Student: The target is a TetR family transcriptional regulator from Rhodococcus.

Target sequence: MTVTTSEQQEQARSARRASDGRRRRDLLEAATSCFGELGYEATTAQAITARAGVSRATFYAYFSSREEIFGAVAGQVCQELLDAQHLEGAIVDDLREVLRATTTAVITAYFRHGAIVGLVDHRARLDPAIGDLWSSVRERLVARYARFISRIAEAGEATPCAPPATVAQTLADAQLVGSARLASASDDERAQYISDMIVMSERLIGFT

Starting minibinder sequence: KRPYLAIFLIFSDEEILELAKSSSGRPNSDAYVYVQFKKELKKNGKSSEKDFPNPVDFYKAFVKFADEYMSN

Modelled complex:
């Protein structure tokens, strides 16, 4: 098999781009682990590079600081929280099952990312960039519940006990705080919490 | 059966557009088909807000469109 010099150069550039992508992902994975295990203050570039098996020079090729890589970790986790409610399945005409599945999905995502979510929530009060990110993500999650509740109320399928935005905010806040409280709980306790939150959500939404 | 989740009840149009972009190689994804449905409505001079004040009716119209779309 023969490859021209121009094709060899393009193949080399593609390989470098792929290698750079893998190194960045490896650093982010190592940082996520370090932040989750050590907390924010104890996680240093040295700790991250030791975990990733790379040099400090390699770290600084991709991230200028702990703050920058934490921002990238936070952004990734926040996107996973937003994506958690994109569910596959045949929930077509059952509005209660839509609520149950989407509530289960977001609370499960909070449990999965609990250590990082806790750090993001704390750092949001200290770092304006994290604050803007976190506020935006929380507002989007609330808006999804508010949209759902408003639409089903308009269709005559629900009579919410308070304005849809208020119910949505209350449910979203409870899910965040409750999942943080249960971060070390057993699987059975977490499952019971999800079940209880669904029952309470149905009552506040006022399905008819 | 296709997973036509109640995506239009949960997500904003902007979020659905973002989902459709991330699944661009999957022409039968619910987000992609939803975007096609919105385009078809606009082509016929309709909108979700004005022509479907009851969102259940909008959802039924979407499901019908999606079934026909996937059949072709």
């Amino acid at each position: 098999m023969t490859v021209t010099t121009s094709e060899q150069q393009e193949q080399a550039r593609s390989a470098r781009r792929a290698s750079d992508g893998r190194r960045r992902r490896d650093l982010l994975e190592a940082a996520t682990s370090c932040f989750g295990e050590l907390g924010y203050e104890a996680t240093t570039a040295q700790a991250i590079t030791a975990r990733a098996g790379v040099s400090r020079a390699t770290f600084y090729a991709y991230f200028s600081s702990r703050e920058e890589i934490f921002g990238a970790v936070a952004g990734q986790v926040c996107q996973e929280l937003l994506d958690a409610q994109h569910l596959e399945g045949a929930i077509v005409d059952d509005l209660r099952e839509v609520l149950r599945a989407t509530t289960t999905a977001v609370i499960t995502a909070y449990f999965r990312h609990g250590a990082i979510v806790g750090l993001v929530d704390h750092r949001a009060r200290l770092d304006p960039a994290i604050g803007d990110l976190w506020s935006s993500v929380r507002e989007r999650l609330v808006a999804r519940y508010a949209r759902f509740i408003s639409r089903i109320a308009e269709a005559g399928e629900a009579t919410p006990c308070a304005p849809p935005a208020t119910v949505a905010q209350t449910l979203a806040d409870a899910q965040l705080v409750g999942s943080a409280r249960l971060a070390s709980a057993s699987d059975d306790e977490r499952a019971q919490y999800i079940s209880d939150m669904i029952v309470m959500s149905e009552r506040l939404i006022g399905f008819t | 059966k296709r997973p036509y989740l109640a995506i239009f009840l949960i997500f904003s149009d902007e979020e659905i557009l973002e989902l459709a972009k991330s699944s661009s190689g999957r022409p039968n994804s619910d987000a992609y088909v939803y975007v096609q449905f919105k385009k078809e409505l606009k082509k016929n001079g309709k909108s979700s807000e004005k022509d479907f004040p009851n969102p259940v009716d909008f959802y039924k119209a979407f499901v019908k469109f999606a079934d026909e779309y996937m059949s072709n």

All structures and outcomes here are computed predictions, not measurements. What do Y4F, F8Y and N54D do to the binder?

Tutor: Computed binding goes up, and this candidate becomes the parent sequence. The binder shifts, and loop residue F4, where tyrosine made only glancing contact, lies against target L95 and E157 and forms a backbone hydrogen bond with V92. Y8 engages target R151, which F8 only grazed, while position 54 leaves target A155. No substitution can be credited alone.

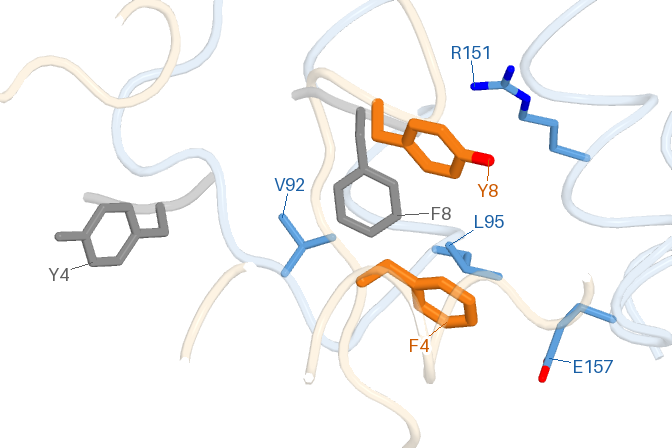
Y4F and F8Y beside target V92, L95, R151 and E157, with old side chains gray, new ones orange and target residues blue. Dashes in these pictures mark polar contacts in a single prediction; the text goes by what most predictions agree on, which may be fewer bonds.

Student: What about L5Y with E15K?

Tutor: They are predicted to destabilize the complex greatly. E15, in the binder's first helix, forms salt bridges with target R140 and R144, which would probably repel lysine. The binder adopts a different pose, pairing K15 with target E67, and position 5 loses target I91.

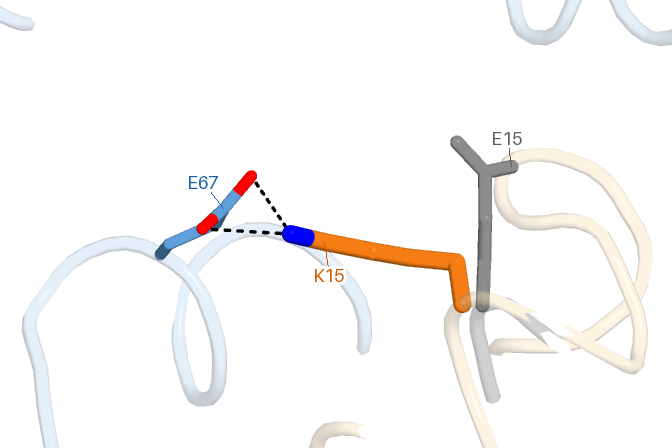
E15K and target E67, with the old binder overlaid on the new pose.

Student: How do F4W and F11Y fare?

Tutor: Computed binding goes down. W4 keeps the backbone bond to target V92 and also reaches A155. Y11 stays against target R144 and adds hydrogen bonds to the backbone of Q85 and H86. These added contacts leave the decline unexplained.

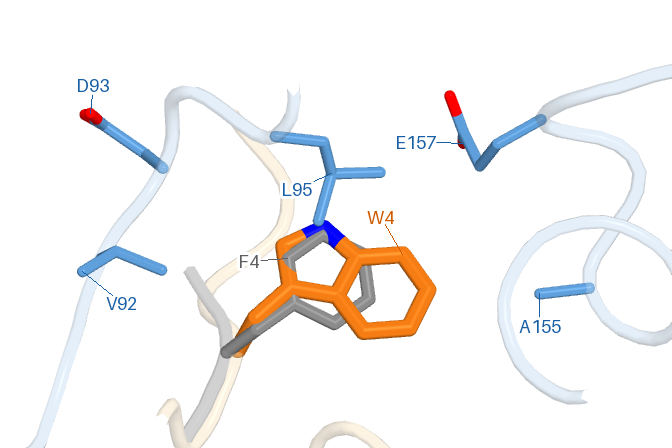
F4W among target V92, L95, A155 and E157.

Student: And F4Y with L19F?

Tutor: That pair is expected to reduce affinity. Position 4 trades target V92, L95 and E157 for I91 as the binder shifts, while position 19, in the first helix, still touches target H86. A hydroxyl may be unwelcome near the target's nonpolar L95, though L19F could contribute.

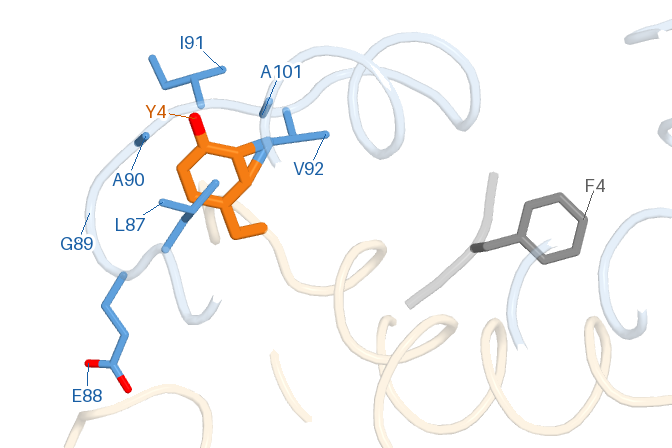
F4Y near the target loop from L87 to V92.

Student: What happens with K1G and E15V?

Tutor: Computed binding drops sharply, and the binder cannot be placed reliably. Glycine removes the side chain at a position that touched target D93, and valine cannot form salt bridges with target R140 and R144. Losing that charge pairing is a plausible cause.

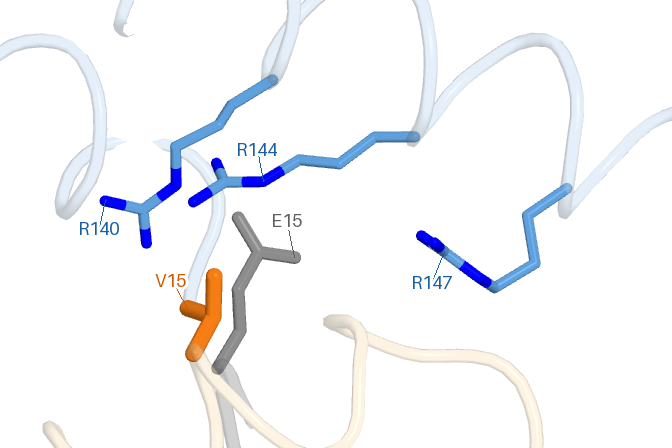
E15V overlaid on the parent pose, near target R140, R144 and R147.

Student: What about I10Q and D30I?

Tutor: They are predicted to destabilize the complex. Binder loop residue I10 nestles against target V98, T102 and R144. Glutamine keeps only the backbone hydrogen bond to target R147, suggesting that this patch prefers a nonpolar side chain. In the second helix, position 30 also exchanges a hydrogen bond to target A90 for contact with G89.

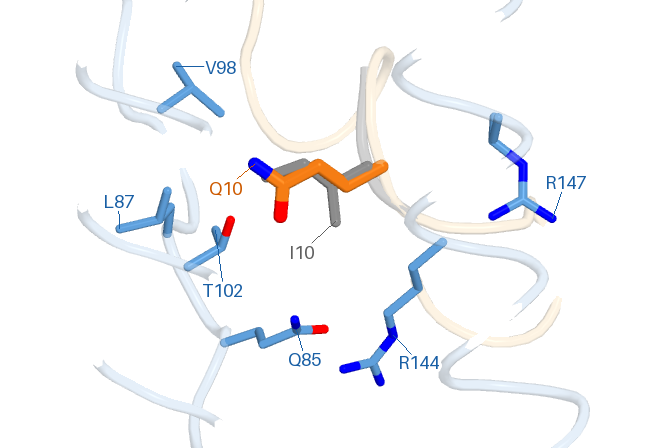
I10Q among target V98, T102, R144 and R147.

Student: How does a candidate with A6H, F11Y and E15D do?

Tutor: Expected affinity falls steeply, with no dependable binding pose. In the parent sequence, A6 sits against target V92 and bonds to the backbone of A90, so histidine may crowd it. Aspartate keeps the charge at position 15 but shortens its reach, and Y11 adds a hydroxyl to the ring that met target R144. Their effects cannot be separated.

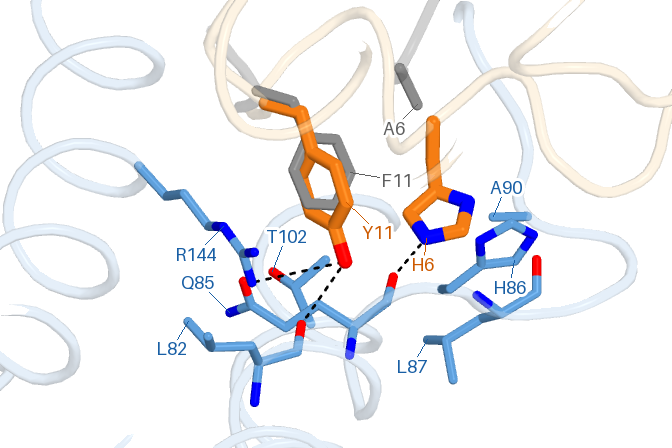
F11Y and A6H with target Q85, H86, A90 and R144.

Student: And R2E with D67E?

Tutor: These are predicted to stabilize the complex, and both enter the parent sequence. R2 bonded to target A155 and E157, whereas E2 pairs backbone to backbone with target G89. In the shifted pose, binder K1 moves to target E88, and binder F4 to target H86 and L87. Binder position 67 has no lasting contact either way, so the rearranged loop is the likelier explanation.

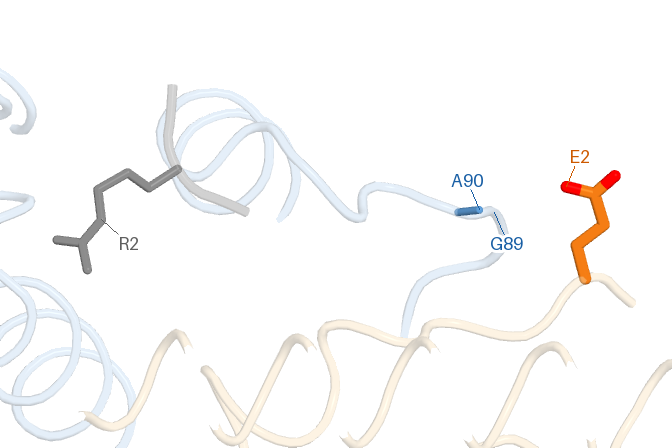
R2E beside target G89 and A90, with the old binder overlaid on the new pose.

Student: What do K1R, S12D and E15Y do?

Tutor: Computed binding goes far down, and no pose is trustworthy. K1 touched target E88, and S12 only brushed target R147. Tyrosine lacks the charge that paired E15 with target R140 and R144. Every replacement of E15 so far accompanies a large loss, though always alongside other substitutions.

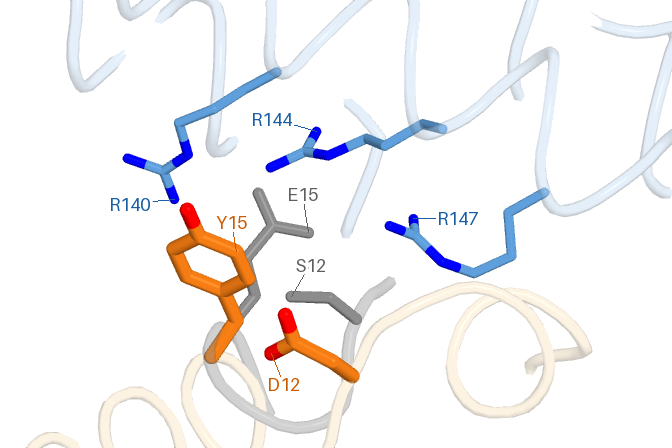
E15Y and S12D overlaid on the parent pose, near target R140, R144 and R147.

Student: What about E2R with Y8F?

Tutor: Restoring these starting residues is expected to reduce affinity greatly. Position 2 loses its backbone bond to target G89, and binder K1 and F4 leave their partners. F8 keeps a backbone bond to target R151 but loses the packing and side-chain hydrogen bond of Y8, which suggests the hydroxyl is useful.

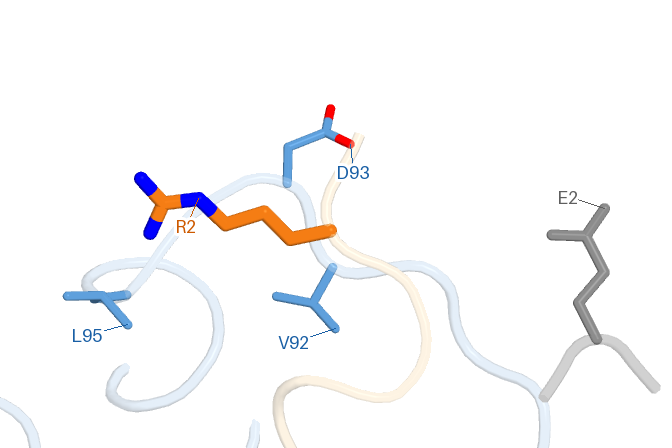
E2R near target V92, D93 and L95.

Student: How about F11D, D30E and Y59F?

Tutor: The prediction is a strongly destabilized complex, with no clear placement of the binder. F11D replaces a ring lying against target Q85, H86 and R144 with a small charged group. D30E lengthens a side chain bonded to target H86, and Y59F removes the hydroxyl that reached the target backbone at I91 and V92. Any of these could matter.

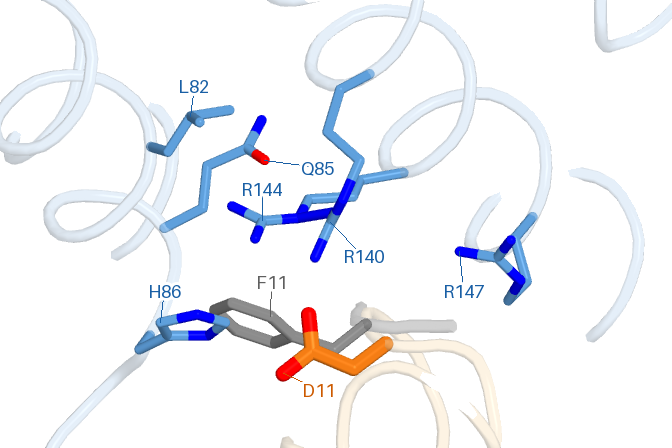
F11D among target L82, Q85, H86 and R144.

Student: And F4Y with F11V?

Tutor: Computed binding falls a long way, leaving the pose uncertain. Both phenylalanines rested against target H86, with F4 also meeting L87 and F11 meeting Q85 and R144. Valine probably covers too little of that surface, though the added hydroxyl at position 4 may also cost something.

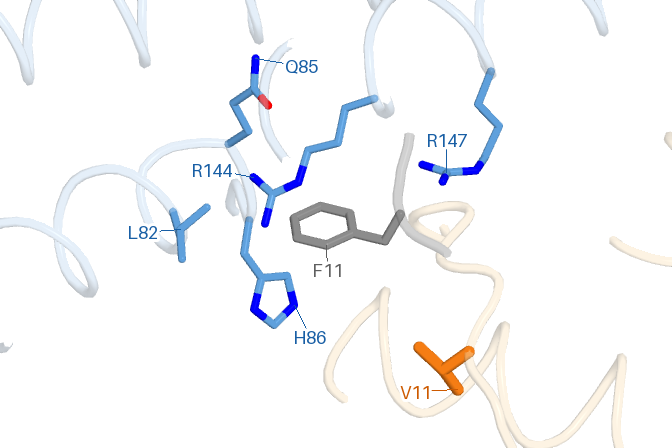
F11V overlaid on the parent pose, near target Q85, H86 and R144.

Student: What comes of K1W, F4L and Y8V?

Tutor: Much lower affinity is expected, and no reliable arrangement emerges. The binder loop gives up the lysine beside target E88, the ring against H86 and L87, and the tyrosine bonded to R151. Leucine and valine may be poor stand-ins for those broad rings.

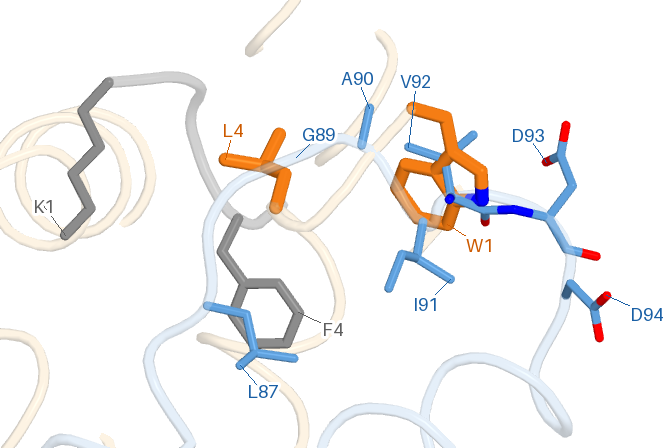
K1W and F4L overlaid on the parent pose, near target L87, G89, V92 and D93.

Student: What about L5H and D30S?

Tutor: They are predicted to destabilize the complex severely. Position 5 moves from target V92 to G89, and position 30 switches its hydrogen bond from target H86 to E88. Binder K1, E2 and F4 lose contacts too, so the leucine and aspartate may help keep the binder aligned.

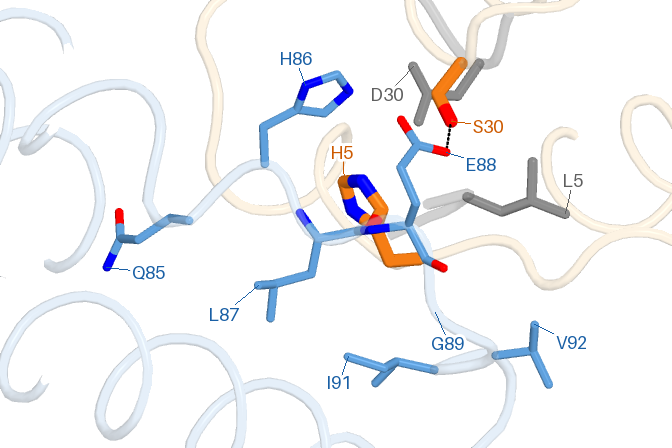
L5H and D30S with target H86, E88, G89 and V92.

Student: How do D54N and Y59L fare?

Tutor: Computed binding goes down heavily. Y59, in the binder's third helix, lay against target V92 and hydrogen-bonded to the backbone there. Leucine, shorter and without a hydroxyl, makes no lasting contact. Position 54 loses target A155, and contacts from binder F4, L5 and Y8 also slip.

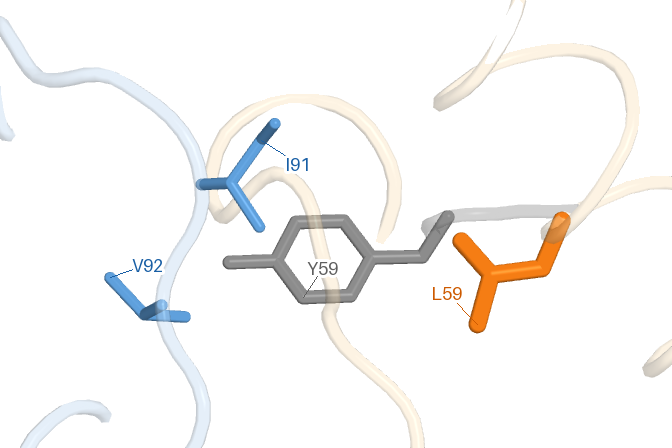
Y59L beside target I91 and V92.

Student: And D57A with M70L?

Tutor: They are expected to enhance affinity, and both join the parent sequence. These third-helix positions have no steady contact with the target before or after, so contacts do not explain the gain. Alanine favors helices more than aspartate does, which might help.

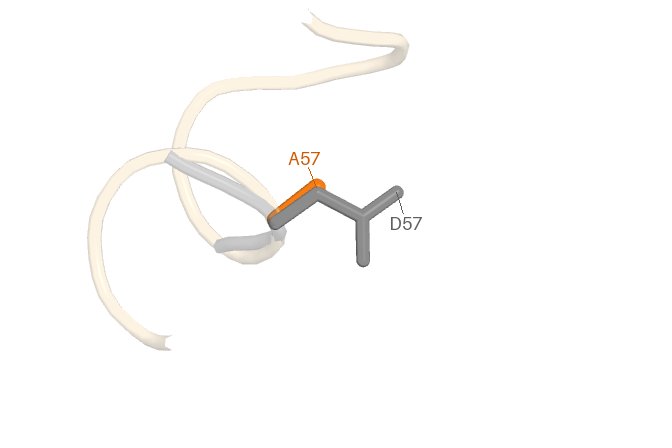
D57A, with no target residue close enough to be drawn.

Student: Which candidate is best overall, and what does this target want from a binder?

Tutor: That last candidate, whose predicted binding is far above that of the starting design and whose interface is modelled confidently. It carries R2E, Y4F, F8Y, N54D, D57A, D67E and M70L.

Final sequence: KEPFLAIYLIFSDEEILELAKSSSGRPNSDAYVYVQFKKELKKNGKSSEKDFPDPVAFYKAFVKFAEEYLSN

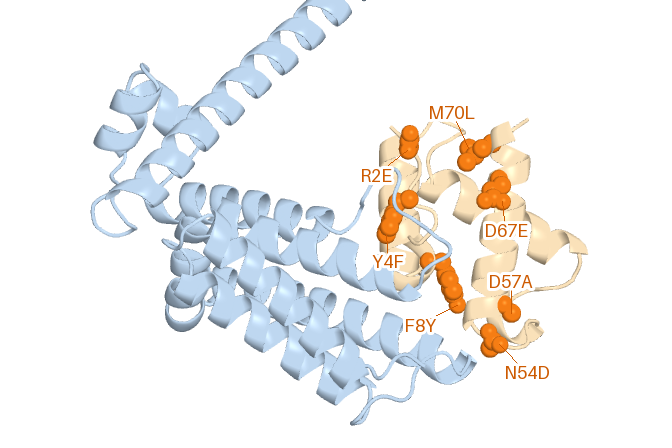
The final complex, with the target pale blue, the binder pale orange and side chains that differ from the start as orange spheres.

Tutor: The predictions favor a largely nonpolar binder loop: phenylalanines at 4 and 11 around target H86, leucine at 5 on V92, a small residue at 6 by V98, and L9 and I10 against F148, with I10 also reaching V98 and T102. Around it, they favor glutamate at 15 for target R140 and R144, aspartate at 30 for H86, and tyrosines at 8 and 59 for R151 and the V92 backbone. Glutamate at 2 accompanies the preferred loop placement beside target G89.

They disfavor replacing binder E15, even with aspartate, putting polar groups at 5, 10 or 11, shrinking the aromatic side chains, and enlarging F4 or F11, even when that adds contacts. Because the substitutions come in groups, each of these preferences remains an inference.